# Fitting a nanobody to the strands of YqfC

Exposed β-strands pose a mixed chemical problem: their backbone groups need hydrogen-bond partners, while their hydrophobic side chains need cover without stranding the polar groups between them. Such a site, on the sporulation protein YqfC from Eubacterium, was the target of this nanobody.

Target sequence: MFNVDNEYDIPRDVINNECLCQITGRREVIVENYKRIKNISEEEIEVICKKYNIRVMGEKLIISYYNSDTMVIGGCVNEVLFC

Starting nanobody: QVQLVESGGGLVQPGGSLRLSCAASGFTFSKAIMTWVRQAPGKGPEWIAVINGDGEVLRTDSTKGRFTISRDNAKNTLYLQMTSLKPEDTALYYCAKHALDRYGNPVIYRGPGTQVTVSS

Structure prediction before any mutation:
């Protein structure tokens, strides 16, 4: 349950230890609070979160930026699966 | 223009080691996200590991612990240290650069590769 004191902008990952996934159209997926990567290819990038994995599927996928907390995936995004 | 040239491949016995090199030119190597990819006969490309300009590494579970990606930004060179080689590691190995073109579209630049053959 998010902030009952009417603070609506507490990130969900702080409360539930989740990854955050921001999808911009079909061209970009930003994943925050990921733990590791499972698979990397031009068709699939799968990252490991605490409770699930996030699998980004598409075409011509690249990792345009990453650090220990945040990964930015670009390309033609076809699916984003929680698995 | 982006140029990537791999070297260090060859024939090696199972259990052996090899160090692959990728000489880079035509871009700011120290800021590039670089990747080693392999392609075995009859299989699609497999991305082995990724390294960013700061030296942070992403690798898949399939080669975890046996293959180490590294970079020398002063020499514009990417490396793949391979140990405990197995016949299933036989493949063409090439380095690749993640990029955006002038229109912002994703593009991967890659070299011609270096053959690694693991057999007794």
């Amino acid at each position: 349950m998010f902030n009952v004191d009417n603070e609506y902008d507490i990130p969900r990952d702080v409360i539930n230890n989740e990854c955050l996934c921001q999808i911009t159209g079909r061209r970009e997926v930003i994943v925050e609070n990921y733990k590791r990567i499972k698979n990397i290819s031009e068709e699939e990038i799968e990252v490991i979160c605490k409770k699930y994995n996030i699998r980004v599927m598409g075409e011509k996928l690249i990792i345009s930026y990453y650090n220990s907390d945040t990964m930015v995936i670009g390309g033609c995004v076809n699916e984003v699966l929680f698995c | 223009q982006v140029q990537l040239v791999e070297s260090g491949g060859g024939l090696v016995q199972p259990g052996g080691s090899l160090r692959l090199s990728c000489a880079a030119s035509g871009f700011t190597f120290s800021k590039a996200i670089m990747t080693w990819v392999r392609q075995a006969p009859g299989k699609g490309p497999e991305w082995i590991a990724v390294i960013n300009g700061d030296g942070e590494v992403l690798r898949t579970d399939s080669t975890k612990g046996r293959f180490t990606i590294s970079r020398d930004n002063a020499k514009n060179t990417l490396y793949l240290q391979m140990t405990s080689l197995k016949p299933e590691d036989t493949a063409l190995y090439y380095c690749a650069k993640h990029a955006l073109d002038r229109y912002g579209n994703p593009v991967i630049y890659r070299g011609p590769g270096t053959q690694v053959t693991v057999s007794s």

The structures and binding effects described here, however plausible, were computed and never measured. Numbering is sequential along each chain, with no antibody scheme. Each variant was made from the incumbent, the best design up to that point, and every edit was in the binder.

## CDR1 and CDR2 around target Tyr66

The first variant combined p.Ile33Met and p.Leu58Ile. Binder Ile33 in CDR1 lay against target Ser64, Tyr65 and Tyr66, while Leu58 in CDR2 sat among target Tyr34, Ile37 and Tyr66. Predicted binding was far weaker, and no reliable pose emerged. Both edits preserved hydrophobicity, so shape probably mattered at one position or both.

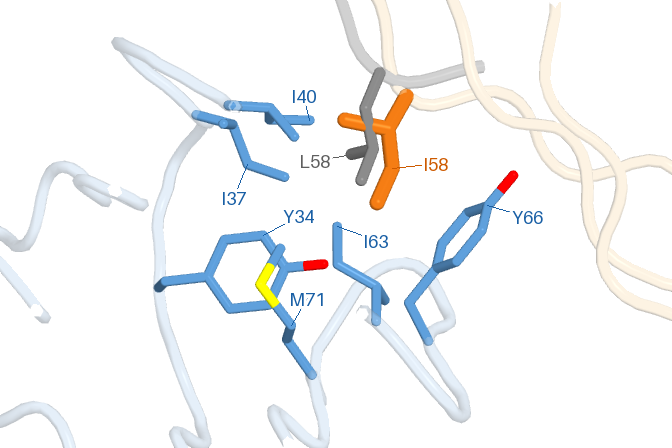
The p.Leu58Ile edit, with the old side chain gray, the new one orange and target residues, including Tyr34, Ile37 and Tyr66, blue. These views use one predicted model apiece and draw its polar contacts as dashes; the discussion ignores those that don't recur across predictions.

Next came p.Glu56Thr, p.Leu58Val and p.Pro106His. Near Leu58, binder Glu56 touched target Asn67 and hydrogen-bonded to Tyr66 and Ser68 through backbone groups; Pro106 in CDR3 rested on target Ile62 and Gly75. The variant ranked far worse and could not be placed with confidence. A β-branched residue at 58 was again a suspect, though not an isolated one.

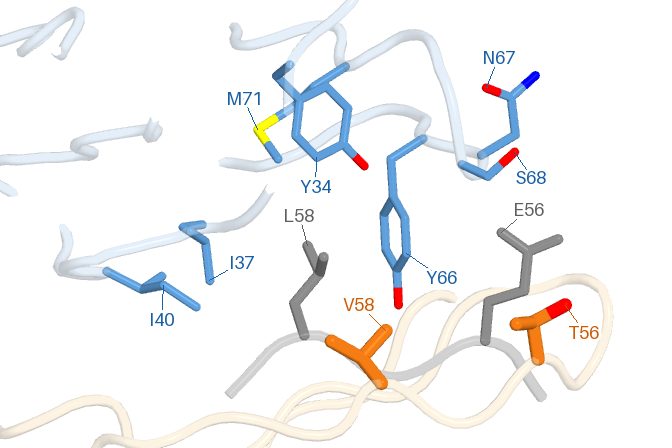
The p.Leu58Val and p.Glu56Thr edits, overlaid on the incumbent's pose near target Ile37, Tyr66 and Ser68.

The pair p.Ile33Val and p.Ile108Ser shortened two binder isoleucines, one along target Ser64 to Tyr66 and the other against target Glu42 and Ile62. This variant was predicted to bind more weakly. Val33 retained only target Tyr66 and Ser108 had no lasting partner, so lost packing may have contributed.

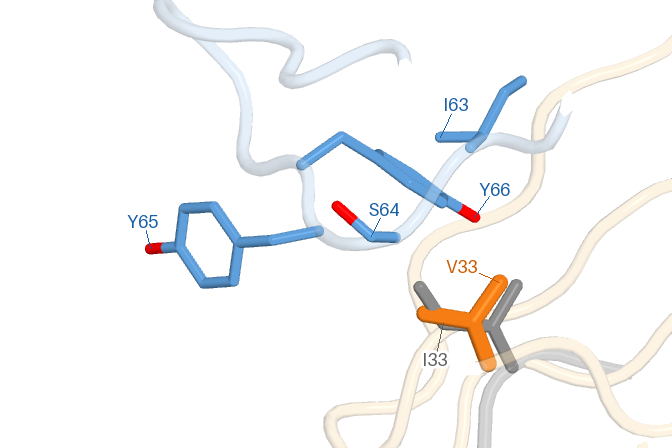
The p.Ile33Val edit beside target Ser64, Tyr65 and Tyr66.

Another variant carried p.Ile33Tyr, p.Arg59Met and p.Pro106Ser. Binder Arg59 only grazed target Ile37, whereas Ile33 and Pro106 covered target Tyr66 and Ile62, respectively. It ranked far worse. No dependable complex was modelled, so crowding by the ring at 33 remained a guess.

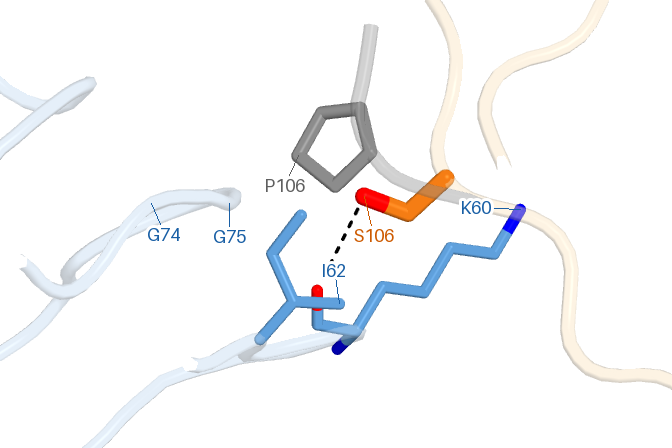
The p.Pro106Ser edit near target Ile62, Gly74 and Gly75.

## CDR3 over target Ile62

On its own, p.Pro106Tyr replaced the compact ring lying on target Ile62 and Gly75. Predicted binding was weaker. Yet the tyrosine hydrogen-bonded to target Glu28 and spread across Ile62, Ser64, Gly74 and Gly75. These contacts did not explain the loss; perhaps the loop, in this background, benefited from proline's rigidity.

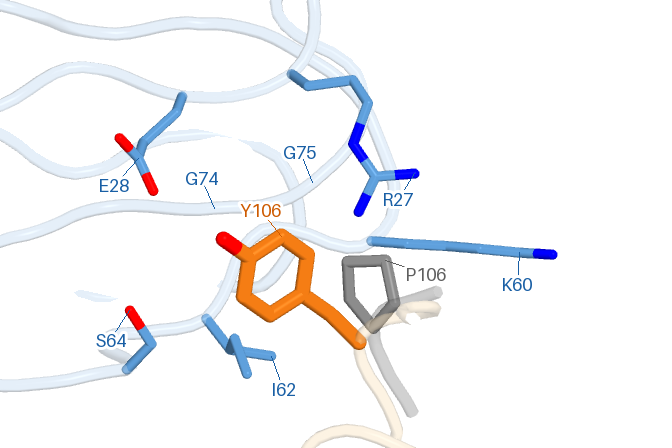
The p.Pro106Tyr edit among target Glu28, Ile62, Ser64 and Gly75.

With p.Ile51Trp and p.His98Phe, the edits fell on a binder isoleucine that scarcely reached target Tyr66 and a histidine that leaned on target Ile62. The variant was predicted to bind far more weakly, with no trustworthy pose. Tryptophan might have distorted CDR2, or phenylalanine might have lacked a polar group needed at 98.

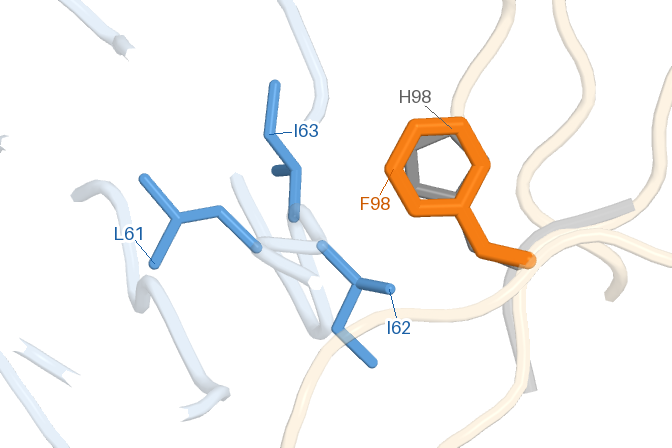
The p.His98Phe edit, superimposed on the incumbent's pose beside target Leu61, Ile62 and Ile63.

## The Tyr66 to Ser68 stretch and its surroundings

The single edit p.Glu56Leu changed the binder residue that touched target Asn67 and hydrogen-bonded to the backbone of Ser68. Predicted binding was stronger, and this became the incumbent. Leu56 gave up that bond but kept the backbone hydrogen bond to target Tyr66 and lay against Tyr66, Asn67 and Ser68. It probably covered this stretch without the cost of stripping water from a carboxylate.

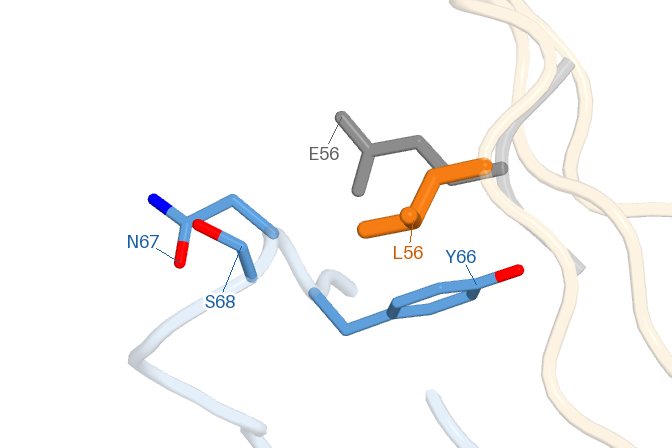
The p.Glu56Leu edit against target Tyr66, Asn67 and Ser68.

Onto the Leu56 design went p.Ile33Thr, p.Val50Ile and p.Asn105Ile. Binder Ile33 and Val50 both contacted target Tyr66, the latter also through a backbone hydrogen bond, while Asn105 brushed target Arg27. The variant ranked worse. Ile50 added target Ile40, but Thr33 nearly lost Tyr66 and Ile105 found no stable partner. Binder Leu58 also left target Ile37 and Met71, and binder Thr60 left target Lys38, suggesting looser packing around Tyr66.

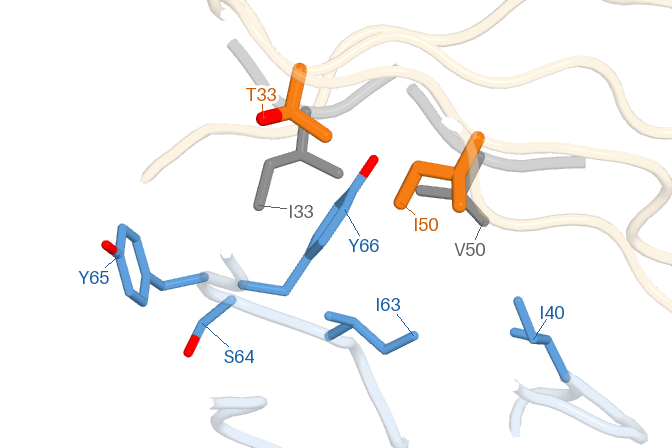
The p.Val50Ile and p.Ile33Thr edits near target Ile40 and Tyr66.

The edits p.Arg59Tyr, p.Leu100Phe and p.Gly104Arg followed. Of these binder residues only Leu100 had a firm contact, with target Ile62. Predicted binding was weaker. Phe100 added target Ser64, Tyr59 remained marginal and Arg104 engaged nothing steadily, while contacts with target Met71 and Lys38 were lost elsewhere. These changes offered no clear cause.

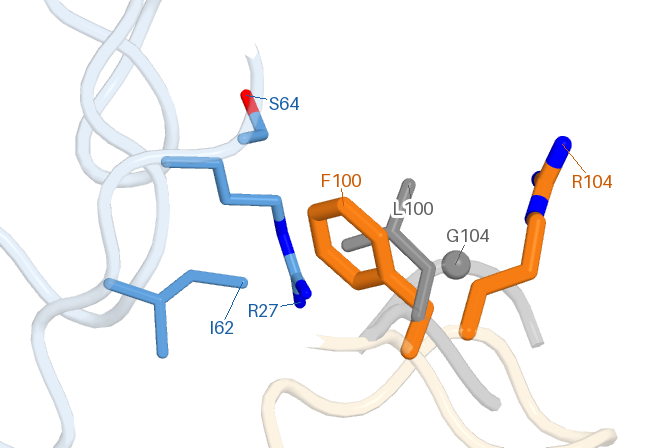
The p.Leu100Phe and p.Gly104Arg edits with target Arg27, Ile62 and Ser64.

Three binder residues touching target Tyr66 changed together in p.Ile33Lys, p.Val50Phe and p.Leu56Asn. This variant ranked far worse and had no convincing placement. A charge, a bulky ring and a polar amide plausibly spoiled the aliphatic lining around the tyrosine.

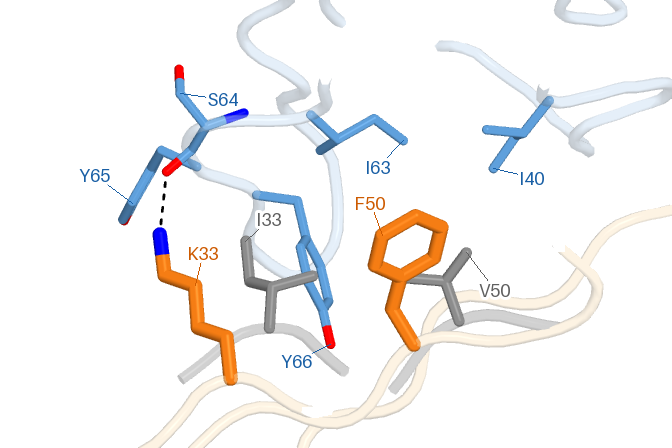
The p.Ile33Lys and p.Val50Phe edits around target Ile40, Tyr65 and Tyr66.

Then p.Leu58Ser, p.Leu100Trp and p.Gly104Ala were combined. Binder Leu58 nestled among target Tyr34, Ile37, Tyr66 and Met71; in CDR3, Leu100 met target Ile62 and Gly104 had no regular partner. Predicted binding was far weaker, and the pose was uncertain. Removing leucine from that hydrophobic cluster seemed the likeliest cause, consistent with the earlier variants at 58.

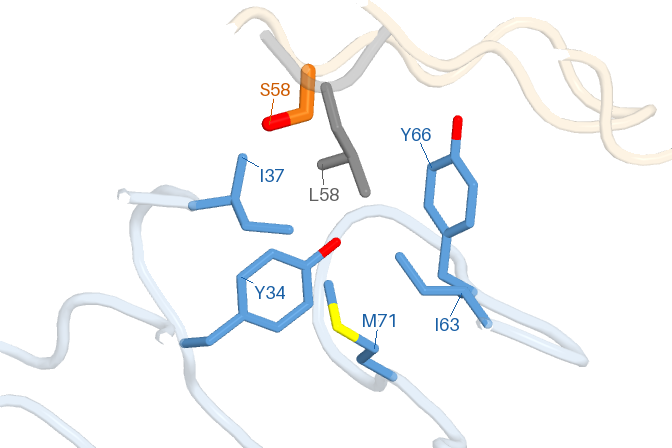
The p.Leu58Ser edit, overlaid on the incumbent's pose among target Tyr34, Ile37, Tyr66 and Met71.

The pairing of p.Ile33Phe and p.His98Phe replaced binder side chains facing target Ser64 to Tyr66 and Ile62, respectively. It ranked far worse, leaving no reliable contacts to inspect. Both bulk at 33 and the loss of His98 had accompanied large setbacks before, so either could have been responsible.

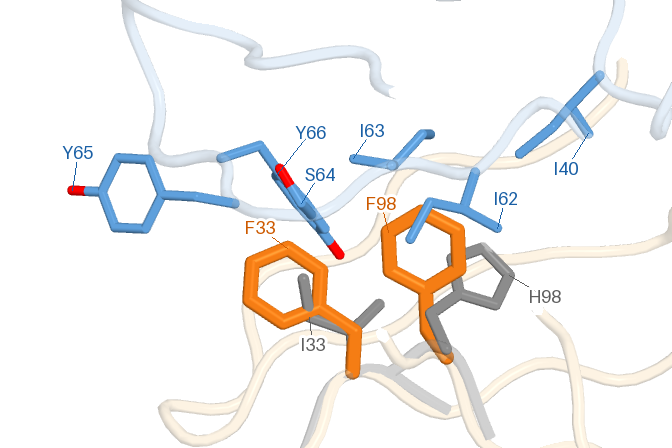
The p.Ile33Phe and p.His98Phe edits along target Ile62 to Tyr66.

## CDR3 between target Arg27 and Glu42

Two earlier edits, p.Ile33Val and p.Pro106Tyr, returned alongside p.Ile108Gln. In the incumbent, Ile33 spanned target Ser64 to Tyr66, Pro106 covered target Ile62 and Gly75, and Ile108 touched target Glu42. The variant was predicted to bind more tightly, and all three edits were carried forward.

Binder Tyr106 hydrogen-bonded to target Glu28 and contacted Arg27, Ile62, Ser64 and Gly74. Binder Val33 kept target Tyr66, Gln108 skimmed target Ile62, and framework Trp47 gained target Leu61 and Ile62. Contacts with target Met71 and Lys38 were lost here too, so they were apparently dispensable. The nanobody may have settled differently, but with both Leu56 and Gln108 absent from the earlier tests of Val33 and Tyr106, no single edit could be credited.

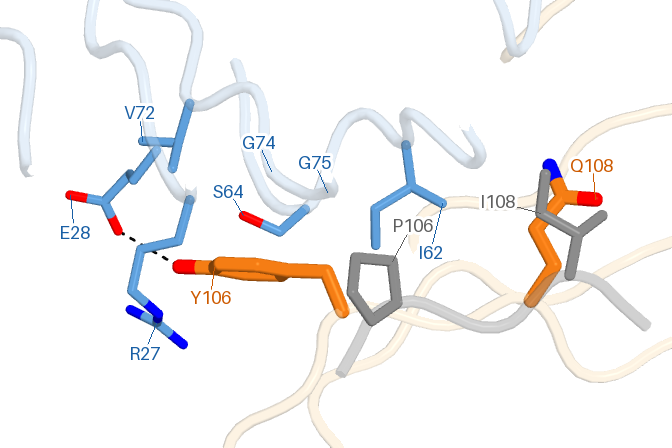
The p.Pro106Tyr and p.Ile108Gln edits near target Arg27, Glu28, Ile62 and Ser64.

This incumbent received p.Ile51Leu, p.Gly104Ser and p.Val107Ile. Binder Gly104 now made a backbone hydrogen bond to target Arg27, while Ile51 and Val107 lightly touched target Tyr66 and Ile62, respectively. Predicted binding was far weaker, without a credible pose. Glycine may have allowed a turn that other residues resisted: every variant replacing it ranked worse, although each carried other edits.

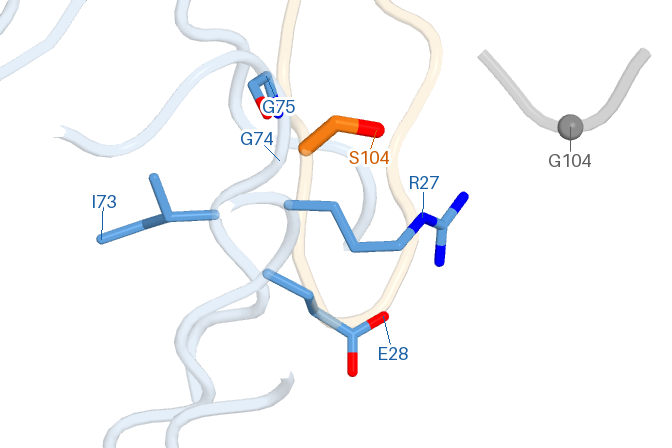
The p.Gly104Ser edit, superimposed on the incumbent's pose near target Arg27 and Glu28.

Together, p.Leu100Trp and p.Tyr106Ala moved aromatic bulk within CDR3. Leu100 had only a glancing contact with target Arg27, whereas Tyr106 bonded to target Glu28 and covered Arg27, Ile62, Ser64 and Gly74. The variant ranked better and became the incumbent.

Binder Trp100 hydrogen-bonded to target Ser64 and lay over it and Gly74. Binder Ala106 retained target Ile62 and Gly74, while framework Thr60 lost target Asn39. Alanine probably made room for the indole on the flat surface that glycine offered. Trp100 had earlier appeared in a far worse variant, but that one also lacked Leu58 and Gly104.

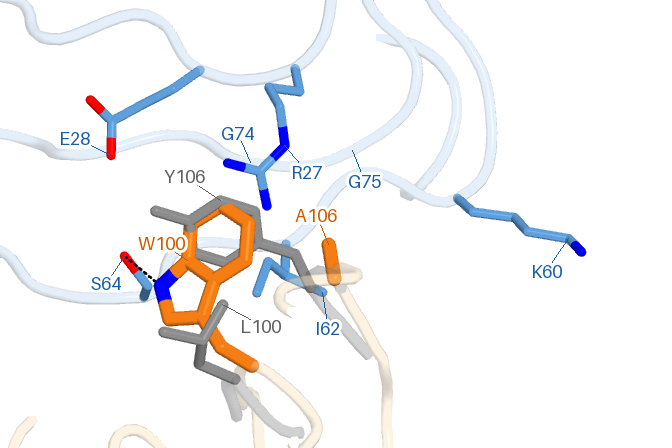
The p.Tyr106Ala and p.Leu100Trp edits over target Ile62, Ser64 and Gly74.

The edit p.Gln108Tyr enlarged a binder residue that only just reached target Glu42, Leu61 and Ile62. Predicted binding was weaker, and the incumbent stood. Tyr108 pressed against target Glu42, Lys60 and Ile62 and hydrogen-bonded to the backbone of Leu61. Binder Trp100 gained target Ile62, but Ala106 lost target Gly74. The loop may have been displaced, though the contacts alone did not account for the result.

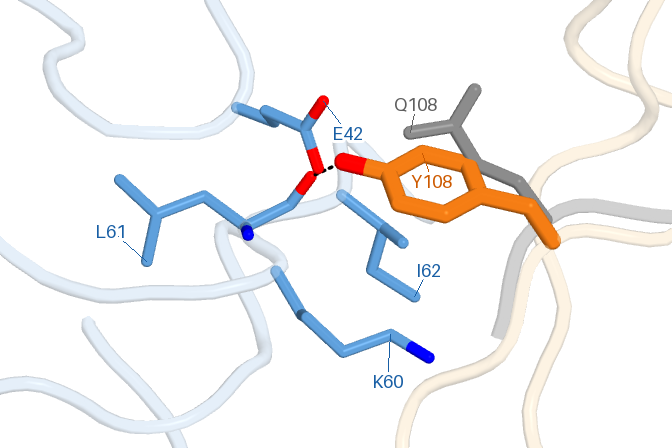
The p.Gln108Tyr edit beside target Glu42, Lys60, Leu61 and Ile62.

## The interface as a whole

The best design carried p.Ile33Val, p.Glu56Leu, p.Leu100Trp, p.Pro106Ala and p.Ile108Gln. It ranked far better than the start, and its interface was predicted with confidence.

Final nanobody: QVQLVESGGGLVQPGGSLRLSCAASGFTFSKAVMTWVRQAPGKGPEWIAVINGDGLVLRTDSTKGRFTISRDNAKNTLYLQMTSLKPEDTALYYCAKHAWDRYGNAVQYRGPGTQVTVSS

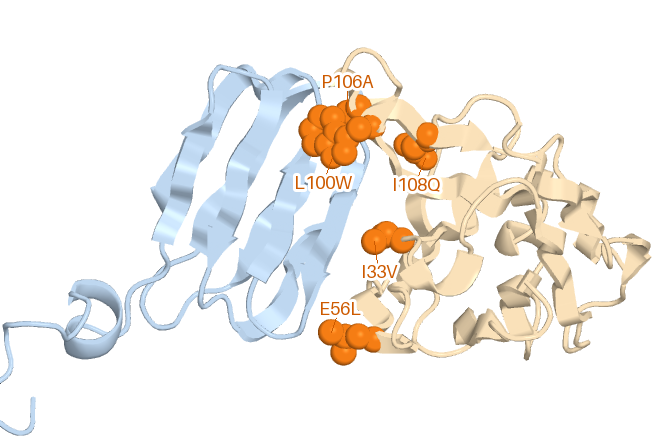
The whole final complex, with the target pale blue, the binder pale orange and side chains differing from the start as orange spheres.

The predictions favored a close aliphatic fit around target Tyr66: valine or isoleucine at binder position 33, valine at 50, and leucines at 56 and 58. Backbone hydrogen bonds from binder Val50, Asn52 and Leu56 secured that tyrosine, while framework Trp47 and Thr60 covered target Ile40, although positions 47, 52 and 60 were never varied.

In CDR3, they favored His98, which finally hydrogen-bonded to the backbone of target Ile63, and Gly104 beside target Arg27. They also favored tryptophan at 100 over target Ser64 and Gly74, paired with a small residue at 106, and glutamine over tyrosine at 108.

They argued against large or charged residues at binder position 33 and against replacing Leu58, His98 or Gly104, though that evidence came from combined edits. They also warned against adding bulk merely to gain contacts: both lone tyrosine edits touched more of the target and were predicted to bind more weakly.